# Side-chain changes in a minibinder against a HigA2-like protein

The target is a HigA2-like helix-turn-helix domain-containing protein from Alphaproteobacteria.

Target sequence: MSNIDFEESSGNVFEDLGFDSVTADRLTHKAELVGVLHRLQQERDLSQVAFSRLVGIPQPRLSKLYSGKIAGMSTDKLLDAIAKLGGHVTIRVEPHPAPAVAGRVEMELA

Starting binder sequence: MMEKIELAKRMLRELADPKLPDRDAFELAERLFRLFKELRRMVKASGDPDAAKEVEDDIFRWFLLLMKRKREVAEREAAQ

This is the structural model for those sequences.
């Protein structure tokens, strides 16, 4: 998790930049998954090309991903990539006790 | 607006430099955050979808660089 806590931060930098809460959560989670993918590449000591072959994402697309062009990449594809590296992804759904209250989607990274 | 987008890109290239000391990198990242707040307001007012997308991509790059640096700092501190 990021150490950046600006004094006026809501705890989500994308919300602080003017994105609505739903969009901000989705952008945060996608960006975090891209960061995980990059971390796993470093841990496996692979070139960007070799890593591209392992996860099934073409090298040009992977390069764009790390440059910040993440809008065209689905979360499902990112999860698939993490699984191909031997990562274990667990999704836990907890029903909200007050059904009139909107829930949040949170990601916890190990 | 375009001048500030170019400034943000130059600052991102500097942030990406692994030789930049950590304190300087975090200061630069905070300056970029304030610049992005301003840019987001400007692109929303402009109604220019290409500029909005470009600023969004730059914000993602900033976030990824910052996450990477924070992880590296945490790993160095744990190794001490």
């Amino acid at each position: 998790m990021s150490n950046i806590d600006f004094e006026e931060s809501s705890g989500n930098v994308f919300e602080d930049l003017g994105f609505d809460s739903v969009t901000a959560d989705r952008l945060t989670h996608k960006a975090e998954l891209v960061g995980v993918l990059h971390r796993l590449q470093q841990e496996r000591d692979l070139s960007q090309v070799a890593f591209s072959r392992l996860v099934g994402i073409p090298q040009p697309r992977l390069s764009k991903l790390y440059s910040g062009k993440i809008a065209g990449m689905s979360t499902d594809k990112l999860l698939d990539a993490i699984a191909k590296l031997g990562g274990h992804v667990t999704i836990r759904v907890e029903p909200h006790p007050a059904p009139a209250v909107a829930g949040r989607v949170e990601m916890e990274l190990a | 607006m375009m001048e500030k987008i170019e400034l943000a890109k130059r600052m991102l290239r500097e942030l990406a430099d692994p030789k930049l000391p950590d304190r300087d990198a975090f200061e630069l990242a905070e300056r970029l955050f304030r610049l992005f707040k301003e840019l987001r307001r400007m692109v929303k007012a402009s109604g220019d979808p290409d500029a909005a997308k470009e600023v969004e991509d730059d914000i993602f790059r900033w976030f990824l660089l910052l996450m990477k640096r924070k992880r590296e700092v945490a790993e160095r501190e744990a190794a001490q």

None of these binders has been made or assayed; all structures and binding effects are predictions.

1. R40Y against the running best, here the starting design, is a tie in predicted binding. In binder helix 2, R40 hydrogen-bonds to the backbone of target loop residues L17 and G18 and lies against F19. Tyrosine gives up those bonds but touches target G18 and F19, so ring packing may make up the difference. The binder keeps R40.

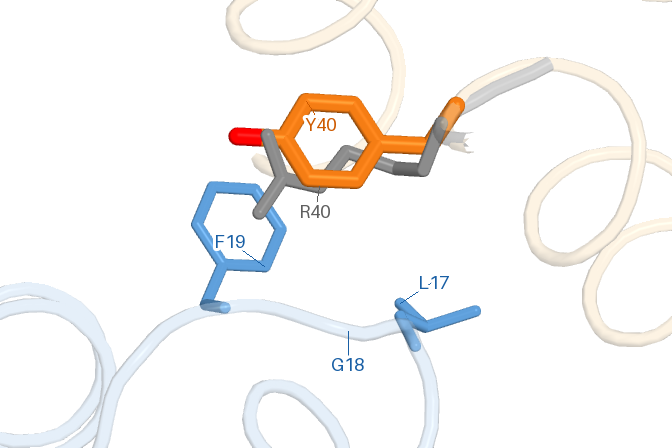
R40Y beside target L17, G18 and F19, with the old side chain gray, the new one orange and target residues blue. The close-ups each come from a single predicted structure, whose polar contacts are dashed; the text goes by what most predictions agree on, which may be fewer bonds.

2. As for M67H, the binder is predicted to bind about as well as before. M67, in helix 3, rests against target E32, whereas histidine finds no lasting partner. The methionine contact seems to contribute little, although small shifts elsewhere could mask its loss. The change is set aside.

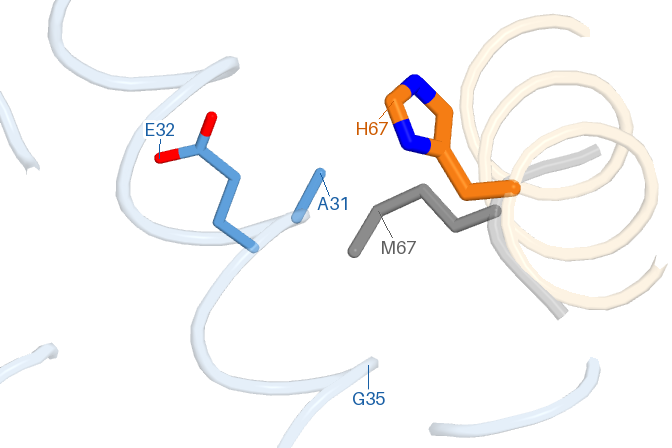
M67H with target A31, E32 and G35.

3. In terms of predicted binding, L64E is a step backward from the running best. L64, in helix 3, sits against target V34 and Y66. The mutant cannot be placed reliably on the target, so its contacts are unknown. A likely cause is the cost of stripping water from a carboxylate to put it on a nonpolar surface. Leucine stays.

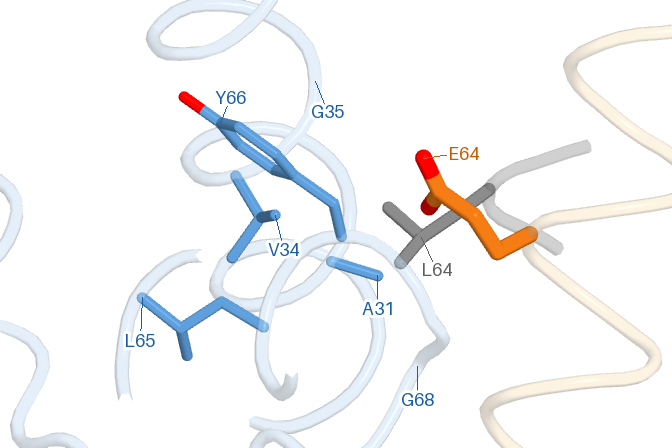
L64E among target A31, V34, G35, L65, Y66 and G68.

4. For E56T, predicted binding to the target is much higher. Both side chains touch target F19 from helix 3, but threonine is uncharged and offers a methyl group, which probably suits the aromatic ring better. Nearby, binder I59 gains target F19, while binder F60 trades target F14 for K30 and A31. Those shifts also accompany R40Y without benefit, so they are unlikely to explain the gain alone. This mutant becomes the running best.

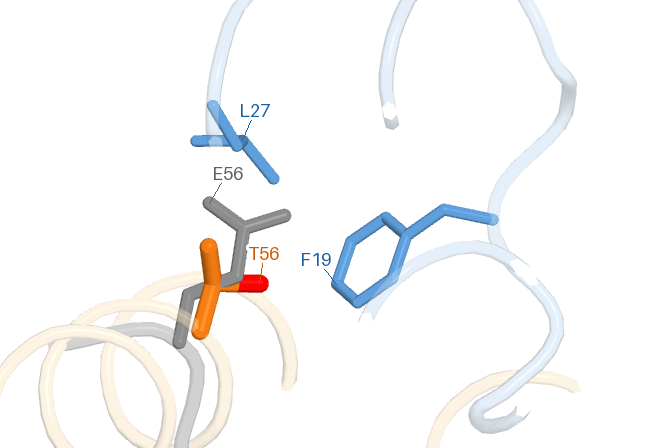
E56T with target F19 and L27.

5. Next to the running best, the K70M mutant is expected to bind equally well. In helix 3, lysine touches target I4, and methionine touches M1 instead. Exchanging partners at the target's N-terminus appears to matter little, and K70 is retained.

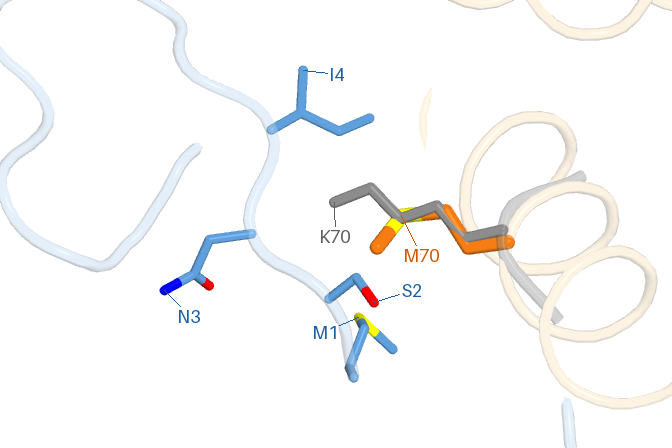
K70M with target M1, S2, N3 and I4.

6. The modeled complex suggests that F33Y leaves binding essentially unchanged. F33, in helix 2, meets target F6, D16 and L17; tyrosine keeps F6 and L17 and exchanges D16 for V13. Either ring seems able to cover this largely nonpolar patch. The running best keeps F33.

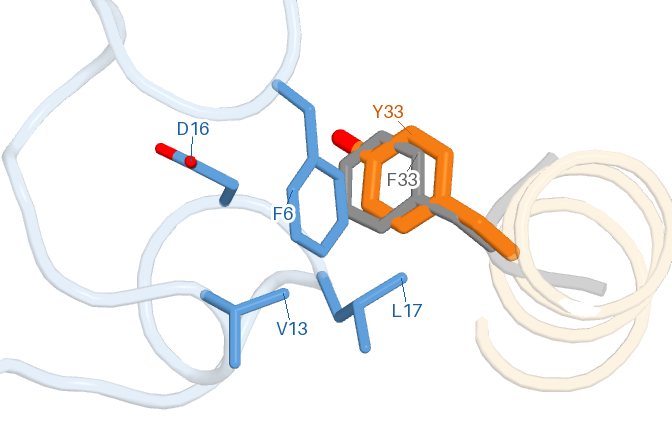
F33Y with target F6, V13, D16 and L17.

7. E30L against the running best comes out even in predicted binding. E30, in helix 2, lies against target F6, while leucine only grazes S2 and I4. Binder W62 also loses target F6. Added hydrophobicity presumably brings little when the side chain finds no surface to settle on, and the change is dropped.

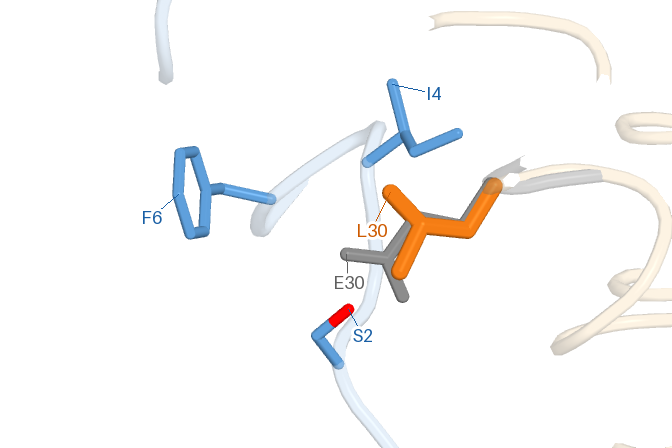
E30L with target S2, I4 and F6.

8. As for K68T, modeled binding ends up about where it was. The long lysine reaches from helix 3 to target H38, which the shorter threonine scarcely brushes. That contact appears dispensable, but removing it gains nothing, so K68 stays.

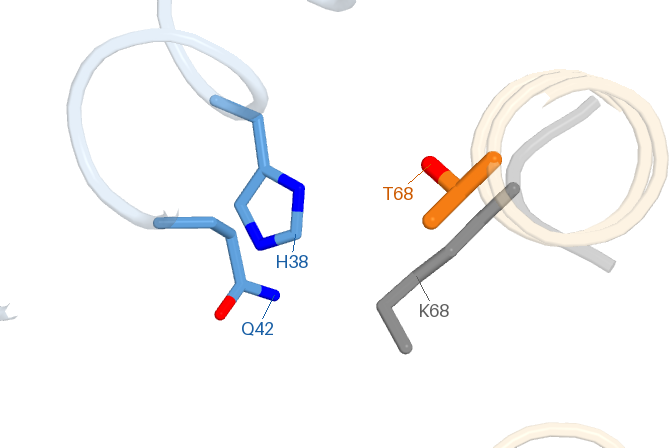
K68T with target H38 and Q42.

9. In terms of computed binding, R40E is a setback. Glutamate still touches target F19 but loses the backbone hydrogen bonds to L17 and G18, and binder T56 loses its own contact with F19. Tyrosine gave up the same bonds in the starting design without penalty, so the likelier problem is a negative charge near backbone carbonyls and nonpolar side chains. R40 is kept.

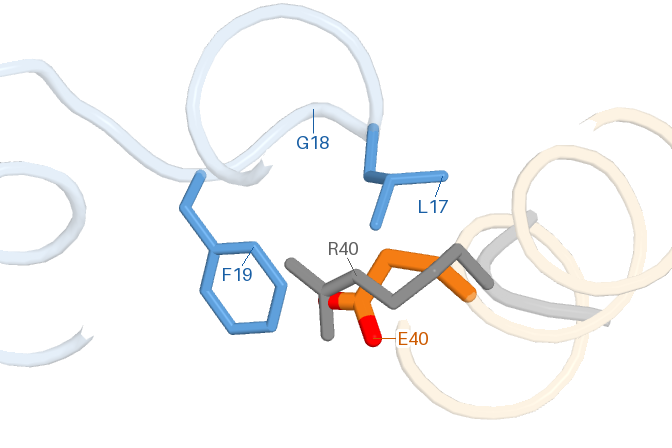
R40E with target L17, G18 and F19.

10. For L65I, predicted binding is steady. Neither leucine nor isoleucine makes a persistent target contact from this helix 3 position, consistent with a conservative swap outside the interface. The change is not carried forward.

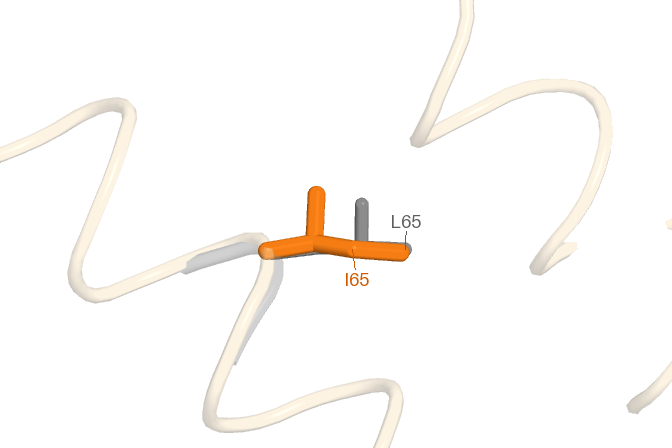
L65I, with no target residue near enough to be drawn.

11. Compared with the running best, the F26L mutant is predicted to bind about equally well. F26, in helix 2, leans on target I4, and the smaller leucine hardly reaches it. This again suggests that individual contacts with the target's N-terminus count for little. F26 remains.

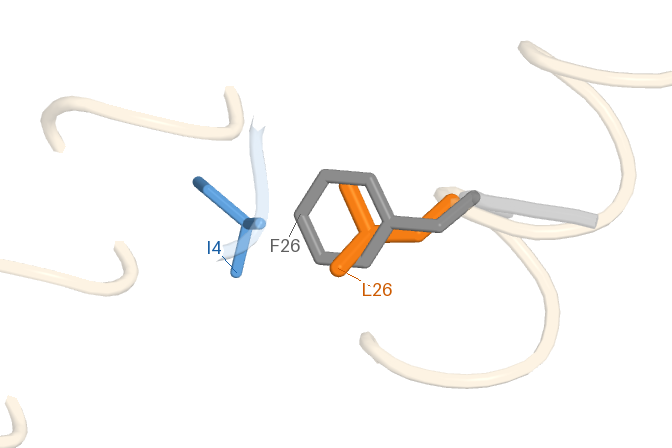
F26L with target I4.

12. The modeled complex suggests that F60V tightens binding relative to the running best. F60, in helix 3, contacts target L27, K30, A31, G68 and I70. Valine keeps G68 and I70, releases the others and picks up F14. Meanwhile binder T56 gains target L27, and binder F63 regains target E32. The ring may be too bulky here, with a compact nonpolar side chain letting its neighbors settle closer. This mutant, carrying E56T and F60V, becomes the running best.

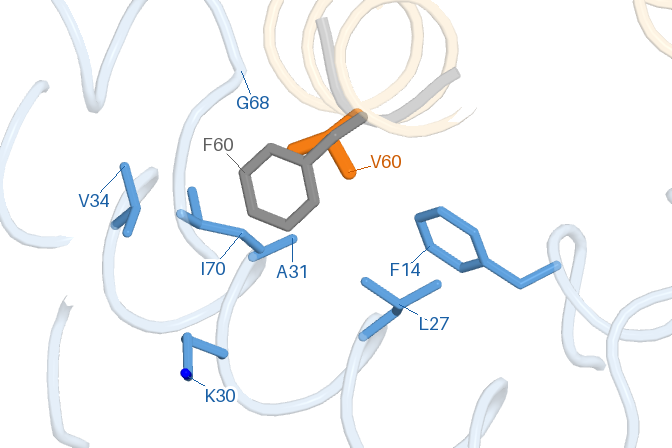
F60V among target F14, L27, K30, A31, V34, G68 and I70.

13. K37A versus the running best is a predicted draw. K37, in helix 2, rests on target L17, which alanine only skims. Binder F33, R40 and I59 also cover that leucine, which may explain why the lysine is not missed. The binder keeps K37.

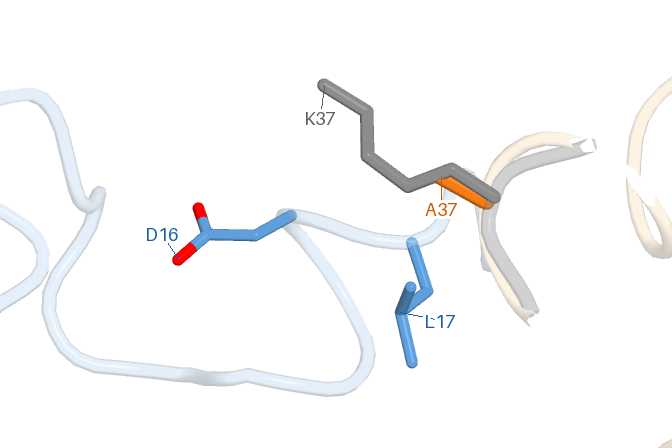
K37A with target D16 and L17.

14. As for M67Y, the binder is expected to hold the target much as before. Methionine now touches target E32 and G35; tyrosine keeps G35 and reaches L109 in place of E32. Together with M67H, this suggests a tolerant position where different contacts serve equally well. M67 stays.

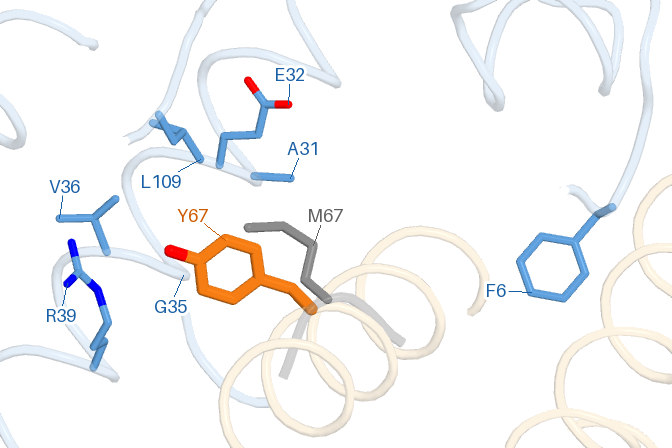
M67Y with nearby target residues including E32, G35 and L109.

15. In terms of predicted binding, R71S is neither a gain nor a loss. R71, in helix 3, lies against target R39, bringing positive charges together. Serine removes the repulsion and most of the contact. The effects may cancel, or both may be small. The change is not adopted.

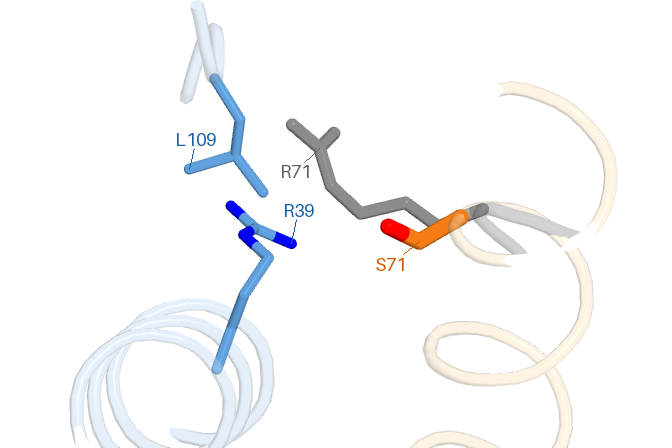
R71S with target R39 and L109.

16. For R61Y, computed binding holds level. R61, in helix 3, hydrogen-bonds to the backbone of target Y66 and touches S67. Tyrosine loses the bond but lies against both residues. As with R40Y, aromatic packing may substitute for a hydrogen bond. R61 is retained.

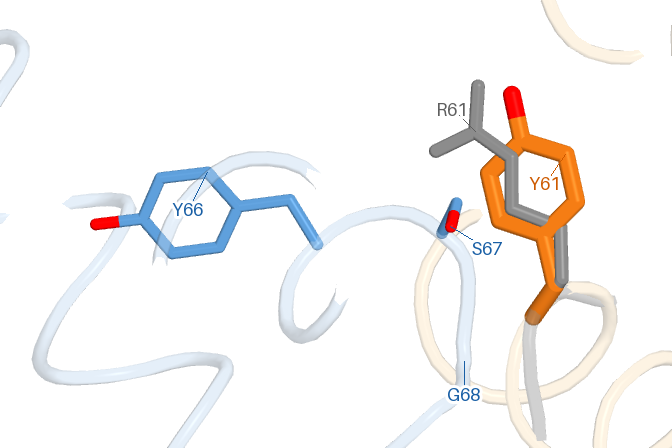
R61Y with target Y66, S67 and G68.

17. Next to the running best, the E75Q mutant binds about as well in the prediction. E75, late in helix 3, sits near the like-charged target E43, while neutral glutamine has no stable target contact. Water may already screen the repulsion, leaving little to recover. The running best is unchanged.

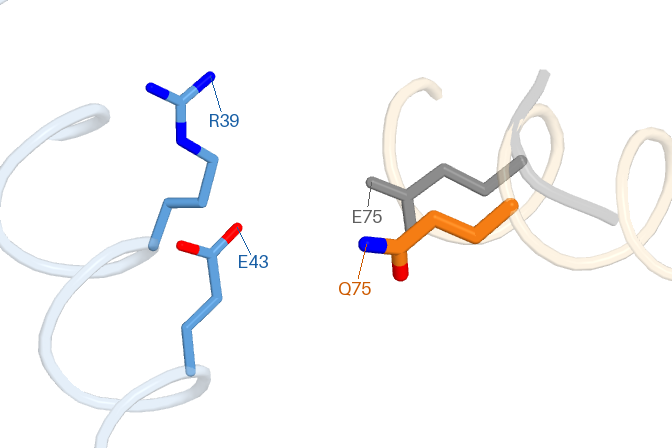
E75Q with target R39 and E43.

The best design overall carries E56T and F60V and is predicted to bind far better than the start, with a confidently modeled interface.

Final binder sequence: MMEKIELAKRMLRELADPKLPDRDAFELAERLFRLFKELRRMVKASGDPDAAKEVTDDIVRWFLLLMKRKREVAEREAAQ

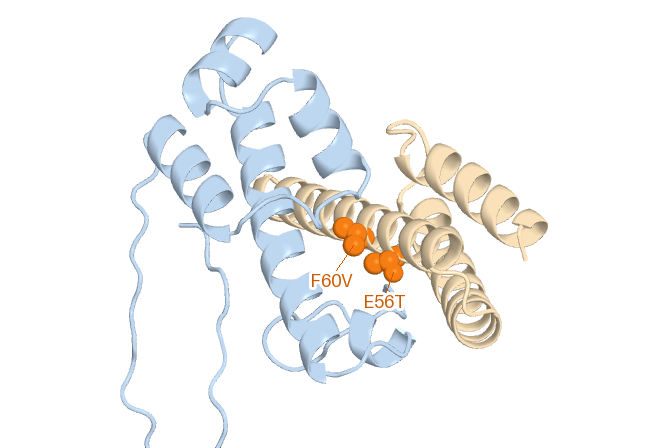
The final complex, with the target pale blue, the binder pale orange and the side chains changed by E56T and F60V as orange spheres.

The predictions favor a binder whose helix 3 presents a closely fitting, mostly nonpolar face. Position 56 does best with a small, uncharged side chain against target F19 and L27, and position 60 with a compact hydrophobic one against target F14, G68 and I70. Position 64 favors leucine over glutamate against target V34 and Y66. Binder I59, W62 and F63 extend this face around target V13 and F14, although no mutant tests them.

Helix 2 covers the target's L17 to F19 segment, with either aromatic ring tried at position 33 and arginine or tyrosine at position 40. The predictions disfavor glutamate at binder positions 40, 56 and 64, and a bulky phenylalanine at 60. They show little response to the changes tried near the target's N-terminus or to removing like-charge pairs at binder positions 71 and 75.